# Mutating a minibinder against a Geodermatophilaceae PilT domain protein

The target is a PilT protein domain protein from Geodermatophilaceae.

Target sequence, possibly one domain of the protein: MRVLLDTHALVWAATTPERLGSGADVLADADVRLVSAVSIWELAIKQHLGKLSVGSDVRVWTRRVTSELVLDHLPVTADHAAAVEHLPDVHRDPFDRLLVAQAVAEGAVLLTADDRLTAYGDVVRLVG

Starting minibinder: GVEEFKKEMKEKFEEAAKELGLSEDEFDEFYEDFEKEFEAELRILLDVMEEQNASEEQQEVFFFFFEQYAMMEFEDEAEEWLEEKNS

A model of the two together, with the target as the first chain:
């Protein structure tokens, strides 16, 4: 199974994996664990805004976490961007919509703490 | 470039403000603080793209989604600002 972490799931996996609940087992058993460039961008914005903090420079933190958790970087591509227009109008957040599109395009399950995303269907797995 | 992107975004913000019912003076008042945050977030995007050695094609995708994000923030914050002003 291929798994894509959203931003909060990434932070939980790195800091408080018990908050993932059964998502911790899904992550541990995955064949491929993806972290998107979109999640790194969102983390940088949210840390700037004071809405989320990893307690250090996001670049340094991300490199360490990626190595420790054996995550593969997922760059953003034109195919991912194009896939967004085929998503239903469940909600408006561009970060979330792009992450769901990436999960669909990559044949991955998106792990998320946001229960609103479950409306996208089986591509989304709620954690926490 | 970046200066052209900022100019284009301001024009889109002005148009969105008109559609939301802000006058020109109301846009100017609201935009003063919004612009500072928009430019800070744009700086963050530029730093992220540099860190990732983003190709020209990847940069276009980042800018496309940043535009969507920025328009959503503008519309939501302008609507809230206008409602509080009128309450």
């Amino acid at each position: 199974m291929r798994v894509l972490l959203d931003t909060h799931a990434l932070v939980w996996a790195a800091t408080t994996p018990e908050r993932l609940g059964s998502g911790a087992d899904v992550l541990a058993d995955a064949d491929v664990r993806l972290v998107s460039a979109v999640s790194i961008w969102e983390l940088a914005i949210k840390q700037h805004l004071g809405k989320l903090s990893v307690g250090s420079d996001v670049r340094v933190w991300t490199r360490r976490v990626t190595s420790e958790l054996v995550l593969d970087h997922l760059p953003v591509t034109a195919d991912h961007a194009a896939a967004v227009e085929h998503l239903p109008d469940v909600h408006r957040d561009p970060f979330d919509r792009l992450l769901v599109a990436q999960a669909v395009a990559e044949g991955a399950v998106l792990l998320t703490a946001d229960d609103r995303l479950t409306a996208y269907g089986d591509v989304v797995r709620l954690v926490g | 470039g970046v200066e052209e992107f900022k100019k284009e975004m301001k024009e889109k913000f002005e148009e969105a403000a008109k559609e939301l019912g802000l006058s020109e003076d109301e846009f100017d008042e609201f935009y003063e603080d919004f612009e500072k945050e928009f430019e800070a977030e744009l700086r963050i995007l530029l730093d992220v793209m540099e860190e990732q050695n983003a190709s020209e094609e990847q940069q276009e995708v980042f800018f496309f989604f940043f535009e969507q994000y920025a328009m959503m923030e503008f519309e939501d914050e302008a609507e809230e600002w206008l409602e509080e002003k009128n309450s």

All structures and binding changes here are computational predictions, not laboratory measurements.

## Glu51Pro and Asp76Ala

What happens when the starting binder trades two acidic residues for proline and alanine?

Result: The mutant ranks far lower, so the starting design stays. Originally, Glu51 rests against target Arg59 and Asp76 forms a salt bridge with target Arg92. The mutant cannot be placed reliably on the target. Proline may disrupt the binder's second helix, and alanine cannot form a salt bridge, but their effects are not separated.

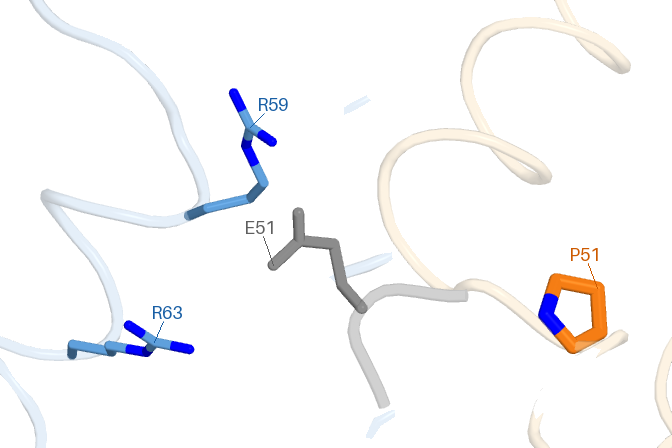
Glu51Pro overlaid on the earlier design's pose near target Arg59 and Arg63, with the old side chain gray, the new one orange and target residues blue. Here and below, any dashes link polar atoms that lie close in one sampled model; a bond that most other predictions lack is treated as absent in the text.

## Phe62Tyr

Does adding a hydroxyl to this ring in the binder's third helix matter?

Result: Phe62Tyr is predicted to bind more tightly and becomes the best design so far. Either ring lies against target Trp41 and Val76. Nearby, binder Gln58 gains a hydrogen bond to the backbone of target Val76, while binder Gln52 leaves target Ala37, so the benefit may be indirect.

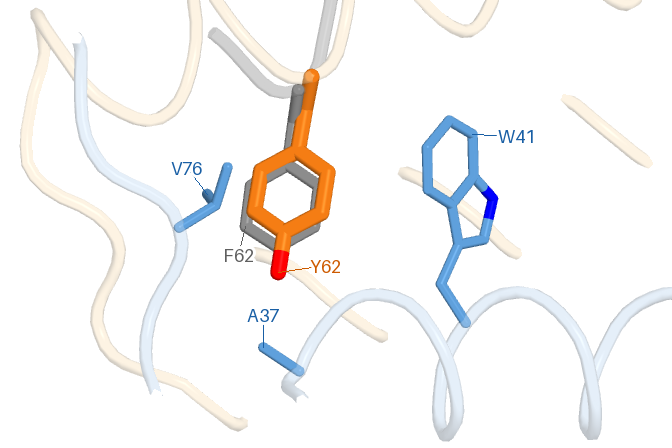
Phe62Tyr with target Ala37, Trp41 and Val76.

## Ile44Val

What does removing one carbon from this second-helix side chain do?

Result: Ile44Val is computed to be strongly unfavorable and is dropped. Like isoleucine, valine touches target Ala44, Ile45 and His48, and the binder even gains contacts elsewhere. The contacts do not explain the loss, though valine may fill the space less snugly.

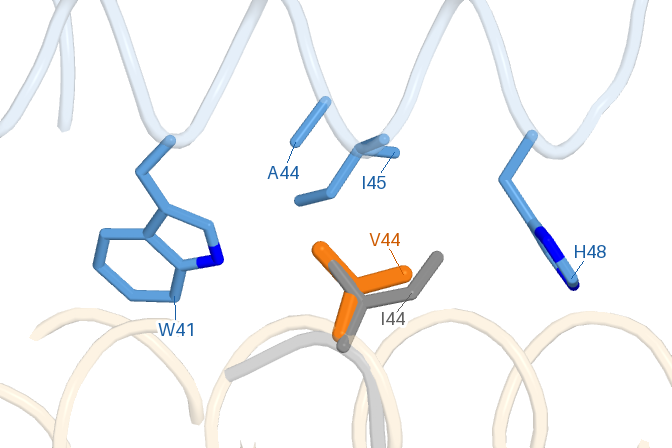
Ile44Val with target Trp41, Ala44, Ile45 and His48.

## Val48His

How does a polar ring compare with valine one turn farther along?

Result: Val48His ranks far higher and is carried forward. Valine meets only target Trp41, whereas histidine also reaches target Ala37 and Ile40 and hydrogen bonds to the Ala37 backbone. Binder Gln52 gains a hydrogen bond to target His73 as well. Histidine probably suits this spot because it combines a flat packing surface with a nitrogen that can bond to the backbone.

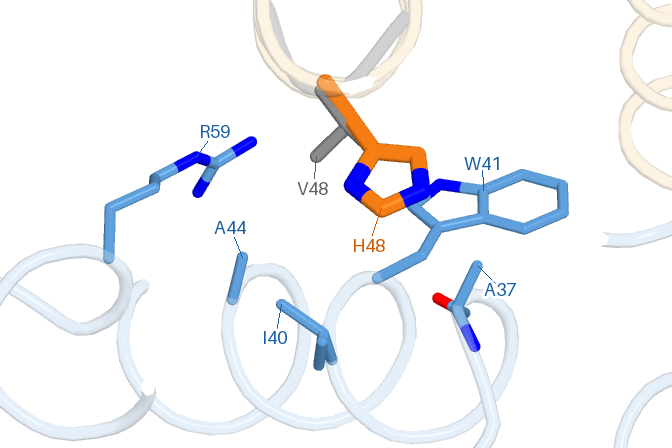
Val48His with target Ala37, Ile40, Trp41, Ala44 and Arg59.

## Glu37Lys and Gln52Glu

What follows from reversing one charge and adding another along the second helix?

Result: The pair is computed to be favorable, and both mutations are kept. Lys37 retains glutamate's contact with target Leu49 but loses its hydrogen bond to target His48. Glu52 keeps the hydrogen bond to target His73 and adds contact with target Ala37. Binder Ala40 and Glu41 also settle against target His48 and Ile45, respectively. Neither mutation can be credited alone.

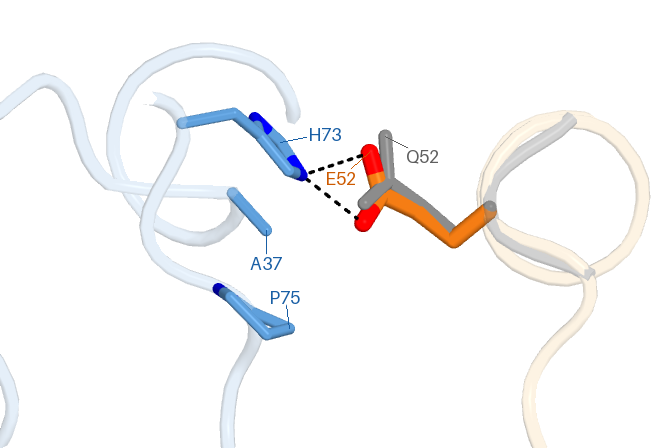
Gln52Glu with target Ala37, His73 and Pro75.

## Glu41Ile

How does a hydrophobic residue fare in place of binder Glu41?

Result: Glu41Ile ranks about level with the best design so far and is not kept. Glutamate leans on target Ile45, while isoleucine only grazes target Ile45 and Leu49. A salt bridge appears between binder Glu73 and target Lys51, without a net gain.

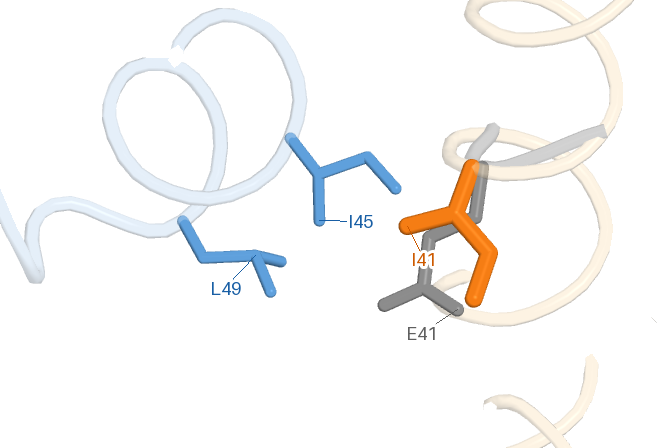
Glu41Ile with target Ile45 and Leu49.

## Tyr69His

Does ring size matter at this third-helix position?

Result: Predicted binding is essentially unchanged by Tyr69His, and tyrosine stays. Tyrosine touches target Ile45 and Phe95, while histidine keeps only Phe95, and binder Phe65 picks up target Pro94. The reach to Ile45 appears dispensable here.

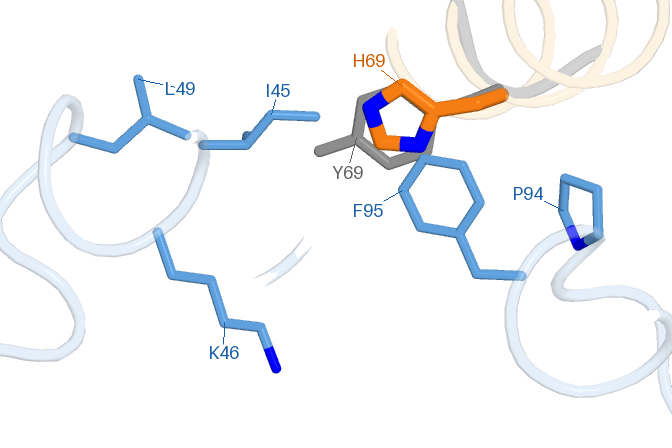
Tyr69His with target Ile45, Lys46, Leu49, Pro94 and Phe95.

## His48Thr

What if binder His48 becomes a smaller polar residue?

Result: His48Thr is predicted to bind far more weakly, so histidine remains. Threonine touches target Trp41 but loses target Ile40 and Ala37, including the backbone hydrogen bond. Binder Glu52, Phe65 and Tyr69 also lose contacts. Polarity alone seems insufficient without histidine's reach and shape.

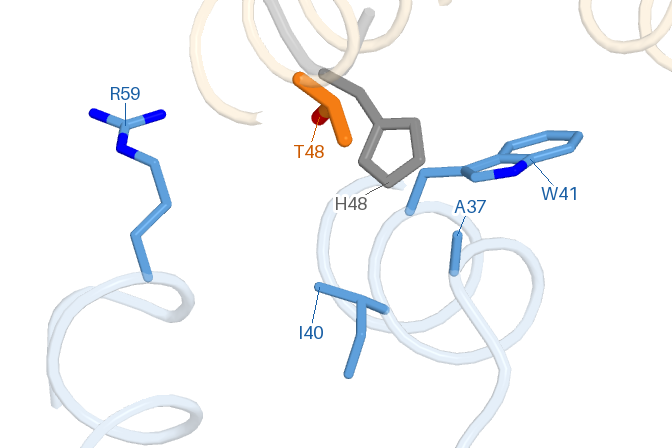
His48Thr with target Ala37, Ile40, Trp41 and Arg59.

## Lys10Leu and Phe65Val

What comes of pairing leucine in the first helix with valine in the third?

Result: This mutant ranks about the same and is set aside. Binder position 10 has no lasting target contact in either form. Phe65 sits among target Trp41, Ala81, Val84 and Leu98, whereas valine meets target Trp41 and Pro94. A smaller hydrophobic residue seems tolerable, at least alongside Lys10Leu.

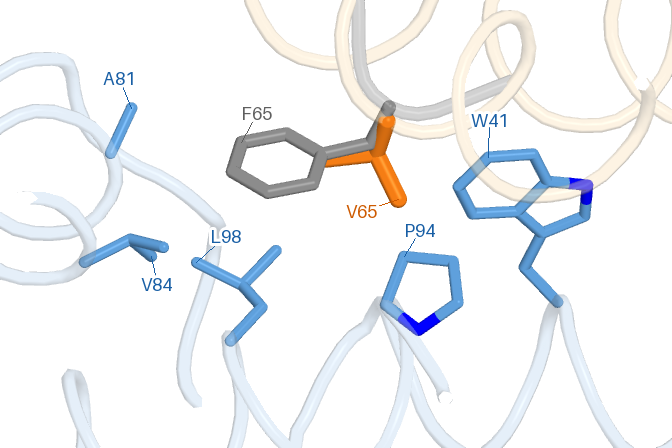
Phe65Val with target Trp41, Ala81, Val84, Pro94 and Leu98.

## Phe65Trp

And what about a larger ring at the same position?

Result: Phe65Trp ranks worse, so phenylalanine stays. Tryptophan keeps target Trp41, Val84 and Leu98, loses Ala81, and adds Pro94 and Arg97. Its bulk may fit this hydrophobic patch less comfortably, even though it spreads over more of the target.

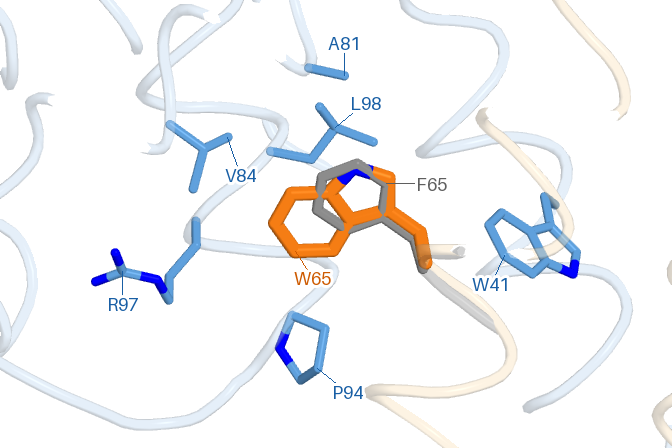
Phe65Trp with target Trp41, Ala81, Val84, Pro94, Arg97 and Leu98.

## Gln58Arg

How does the third helix respond when a neutral amide becomes a positive charge?

Result: Gln58Arg is computed to be highly unfavorable and is discarded. Glutamine hydrogen bonds to the backbone of target Val76, while the mutant has no dependable predicted placement. Arginine may be too long to reproduce that bond's geometry.

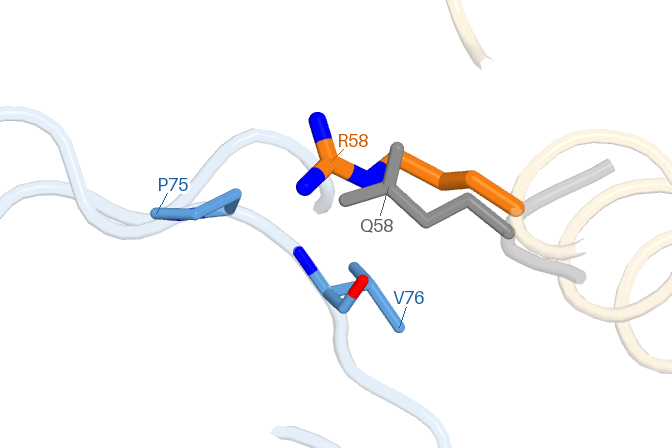
Gln58Arg with target Pro75 and Val76.

## Ile44Thr

What does a small, hydroxyl-bearing side chain do at binder position 44?

Result: Ile44Thr ranks far lower, and isoleucine is retained. Threonine still meets target Ala44 and Ile45, but both it and binder Ala40 lose target His48. Binder His48 and Glu52 also stop nestling against target Ala37. Together with the valine mutant, this suggests that the site needs isoleucine's full hydrophobic bulk.

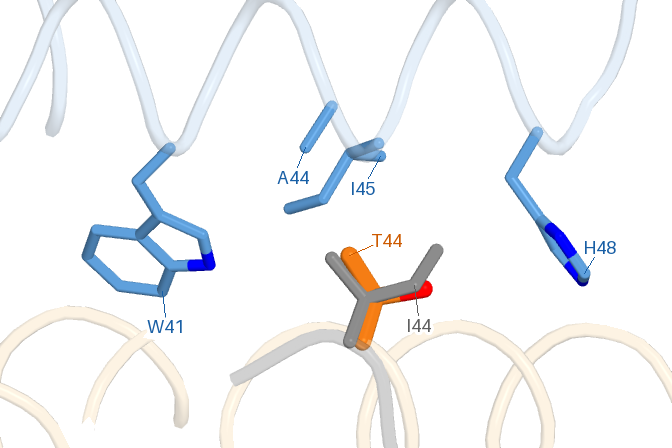
Ile44Thr with target Trp41, Ala44, Ile45 and His48.

## Glu51Asp and Tyr62Phe

What happens when one acid is shortened and binder position 62 returns to phenylalanine?

Result: The mutant is predicted to bind much more weakly, and neither mutation is kept. Asp51 preserves the contact with target Arg59 and adds a salt bridge to it, while Phe62 still touches target Trp41 and Val76. These contacts leave the drop unexplained. Tyrosine's earlier advantage suggests that losing it contributes, but aspartate may too.

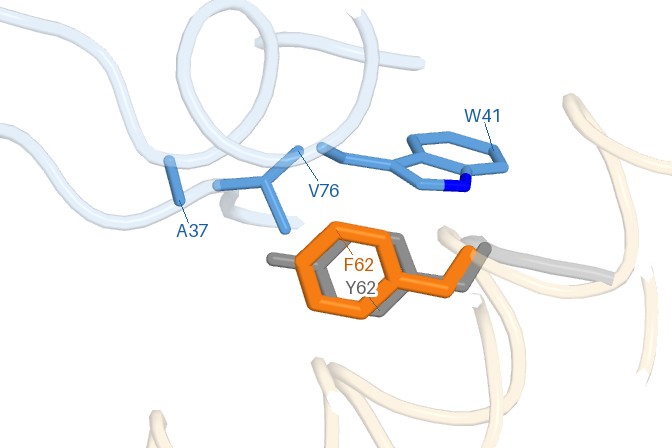
Tyr62Phe with target Ala37, Trp41 and Val76.

## Glu52Phe

How does an aromatic ring compare with the acid at binder position 52?

Result: Glu52Phe ranks lower and is dropped. Glutamate touches target Ala37 and hydrogen bonds to target His73. Phenylalanine instead lies against target Ile40 and His73, and this nonpolar contact probably does not repay the lost hydrogen bond.

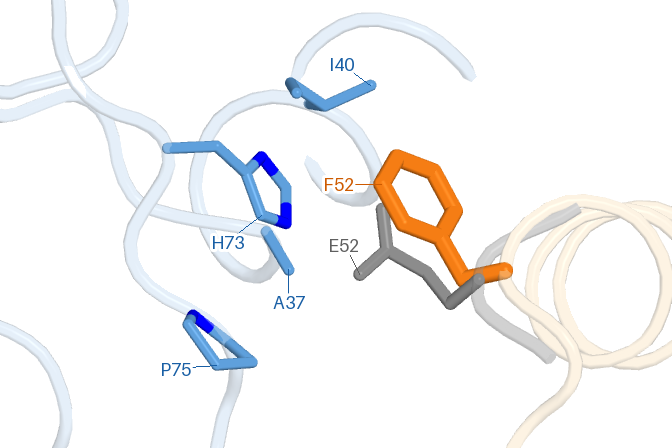
Glu52Phe with target Ala37, Ile40, His73 and Pro75.

## Leu45Val and Phe65Ala

What is the effect of trimming hydrophobic residues in the second and third helices together?

Result: The pair ranks far worse and is not adopted. Both positions still touch target Trp41, but alanine gives up phenylalanine's contacts with target Ala81, Val84 and Leu98. Thinner hydrophobic packing is a plausible cause, though either mutation could be responsible.

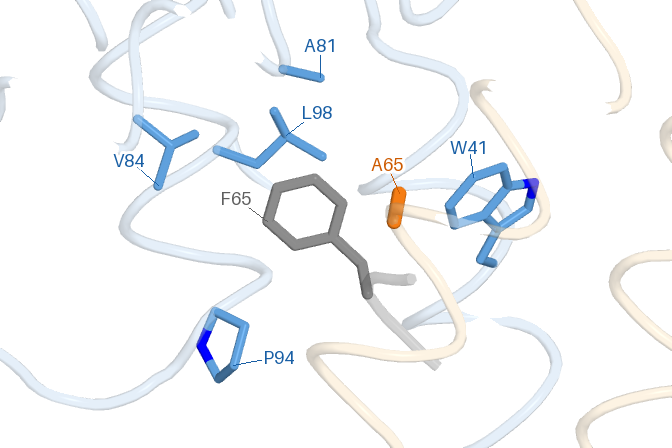
Phe65Ala with target Trp41, Ala81, Val84, Pro94 and Leu98.

## Val61Met

Does a longer, more flexible side chain make a difference here in the third helix?

Result: Val61Met is computed to be unfavorable, so valine stays. Methionine keeps valine's contacts with target Val76 and Ala81 and extends to Thr77 and Ala78. Meanwhile, binder Glu57 loses its contact with target Ala78, hinting that the longer side chain crowds its neighbor.

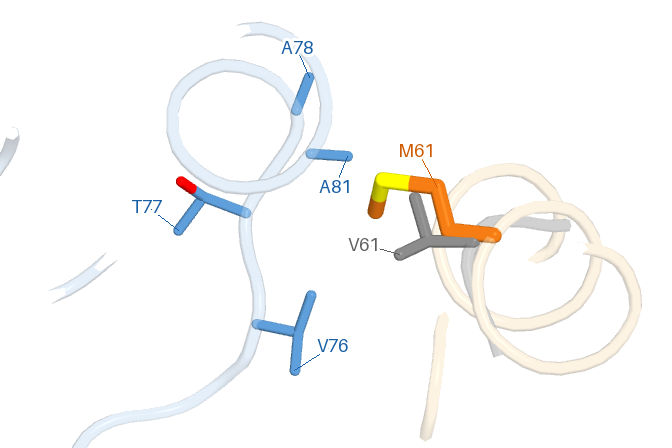
Val61Met with target Val76, Thr77, Ala78 and Ala81.

## Glu73Leu

What if this third-helix glutamate becomes hydrophobic?

Result: Glu73Leu is predicted to bind more weakly and is left behind. Glutamate only brushes target Leu49, and leucine makes no persistent target contact. Binder Lys37 also loses touch with target Leu49, so the cost may be indirect.

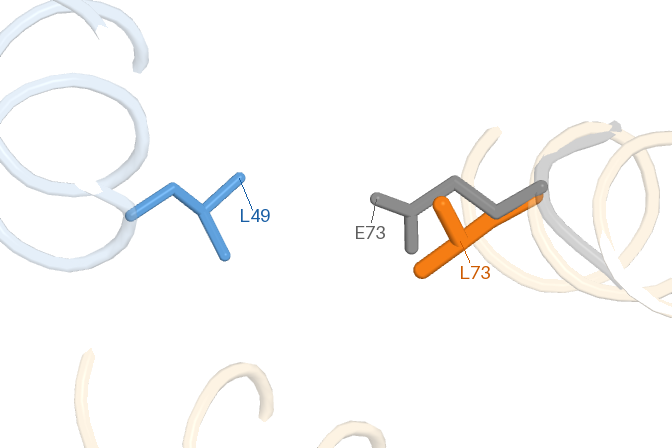
Glu73Leu with target Leu49.

## Asp47Glu

Does lengthening this second-helix acid change anything?

Result: Asp47Glu leaves the ranking about where it is, and aspartate stays. Aspartate has only glancing contact with target Arg59, and glutamate finds no stable partner on the target. This position appears to contribute little with either acid.

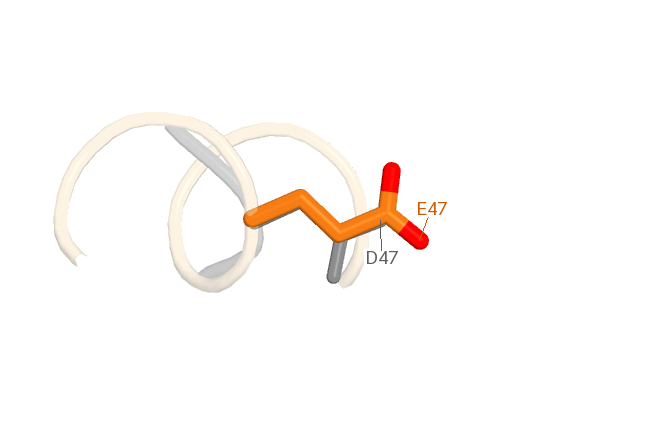
Asp47Glu, with no target residue close enough to be drawn.

## His48Arg and Glu57Lys

How does the binder fare with long, positive side chains at both positions?

Result: The mutant ranks far lower and is rejected. Arg48 keeps target Trp41 but loses histidine's hold on target Ala37 and Ile40, while Lys57 loses glutamate's contact with target Ala78. The hydrogen bonds from binder Glu52 to target His73 and from binder Gln58 to target Val76 vanish too. These losses probably explain the drop, which cannot be assigned to one mutation.

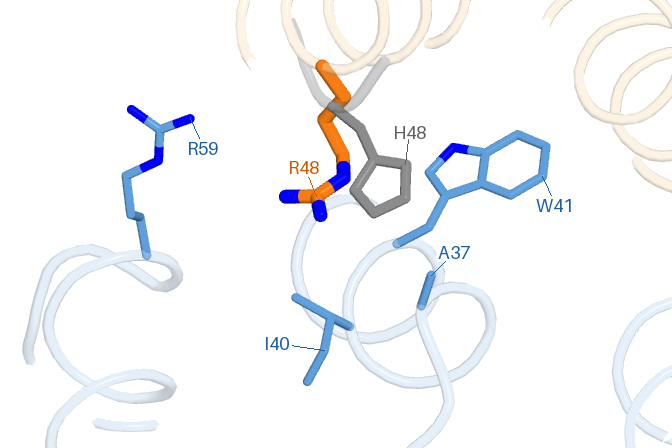
His48Arg with target Ala37, Ile40, Trp41 and Arg59.

## What this target wants from a binder

The best design overall carries Glu37Lys, Val48His, Gln52Glu and Phe62Tyr. It ranks far higher than the start, and its interface is predicted with confidence.

Final sequence: GVEEFKKEMKEKFEEAAKELGLSEDEFDEFYEDFEKKFEAELRILLDHMEEENASEEQQEVYFFFFEQYAMMEFEDEAEEWLEEKNS

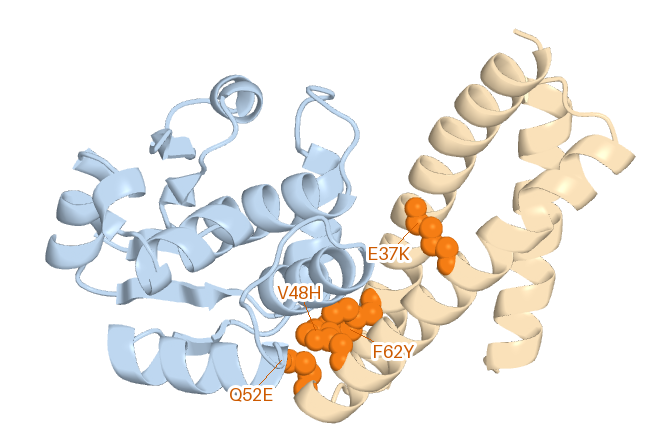
The final complex, with the target pale blue, the binder pale orange and side chains that differ from the start as orange spheres.

The predictions favor a hydrophobic center in which binder Leu45, His48, Tyr62, Phe65 and Phe66 surround target Trp41. The clearest preferences on the binder are isoleucine at 44, against target Ala44, Ile45 and His48, and histidine at 48, which combines packing with a hydrogen bond to the backbone of target Ala37. Tyrosine is preferred to phenylalanine at binder position 62, while 61 suits a compact valine and 65 a hydrophobic residue smaller than tryptophan.

Around that center, the predictions favor hydrogen bonds from binder Gln58 to the backbone of target Val76 and from binder Glu52 to target His73. Binder Glu75 and Asp76 form salt bridges with target Arg92, though their value is not tested in isolation. Binder positions 41, 47 and 69 tolerate the substitutions tried.

The predictions argue against shrinking binder Ile44, replacing binder His48 or Gln58, adding bulk at 61 or 65, and making 52 or 73 hydrophobic. Mutations at binder positions 45, 51, 57 and 76 rank poorly but appear only in pairs, so their individual costs remain uncertain. Throughout, fit and well-placed hydrogen bonds seem to matter more than simply touching more of the target.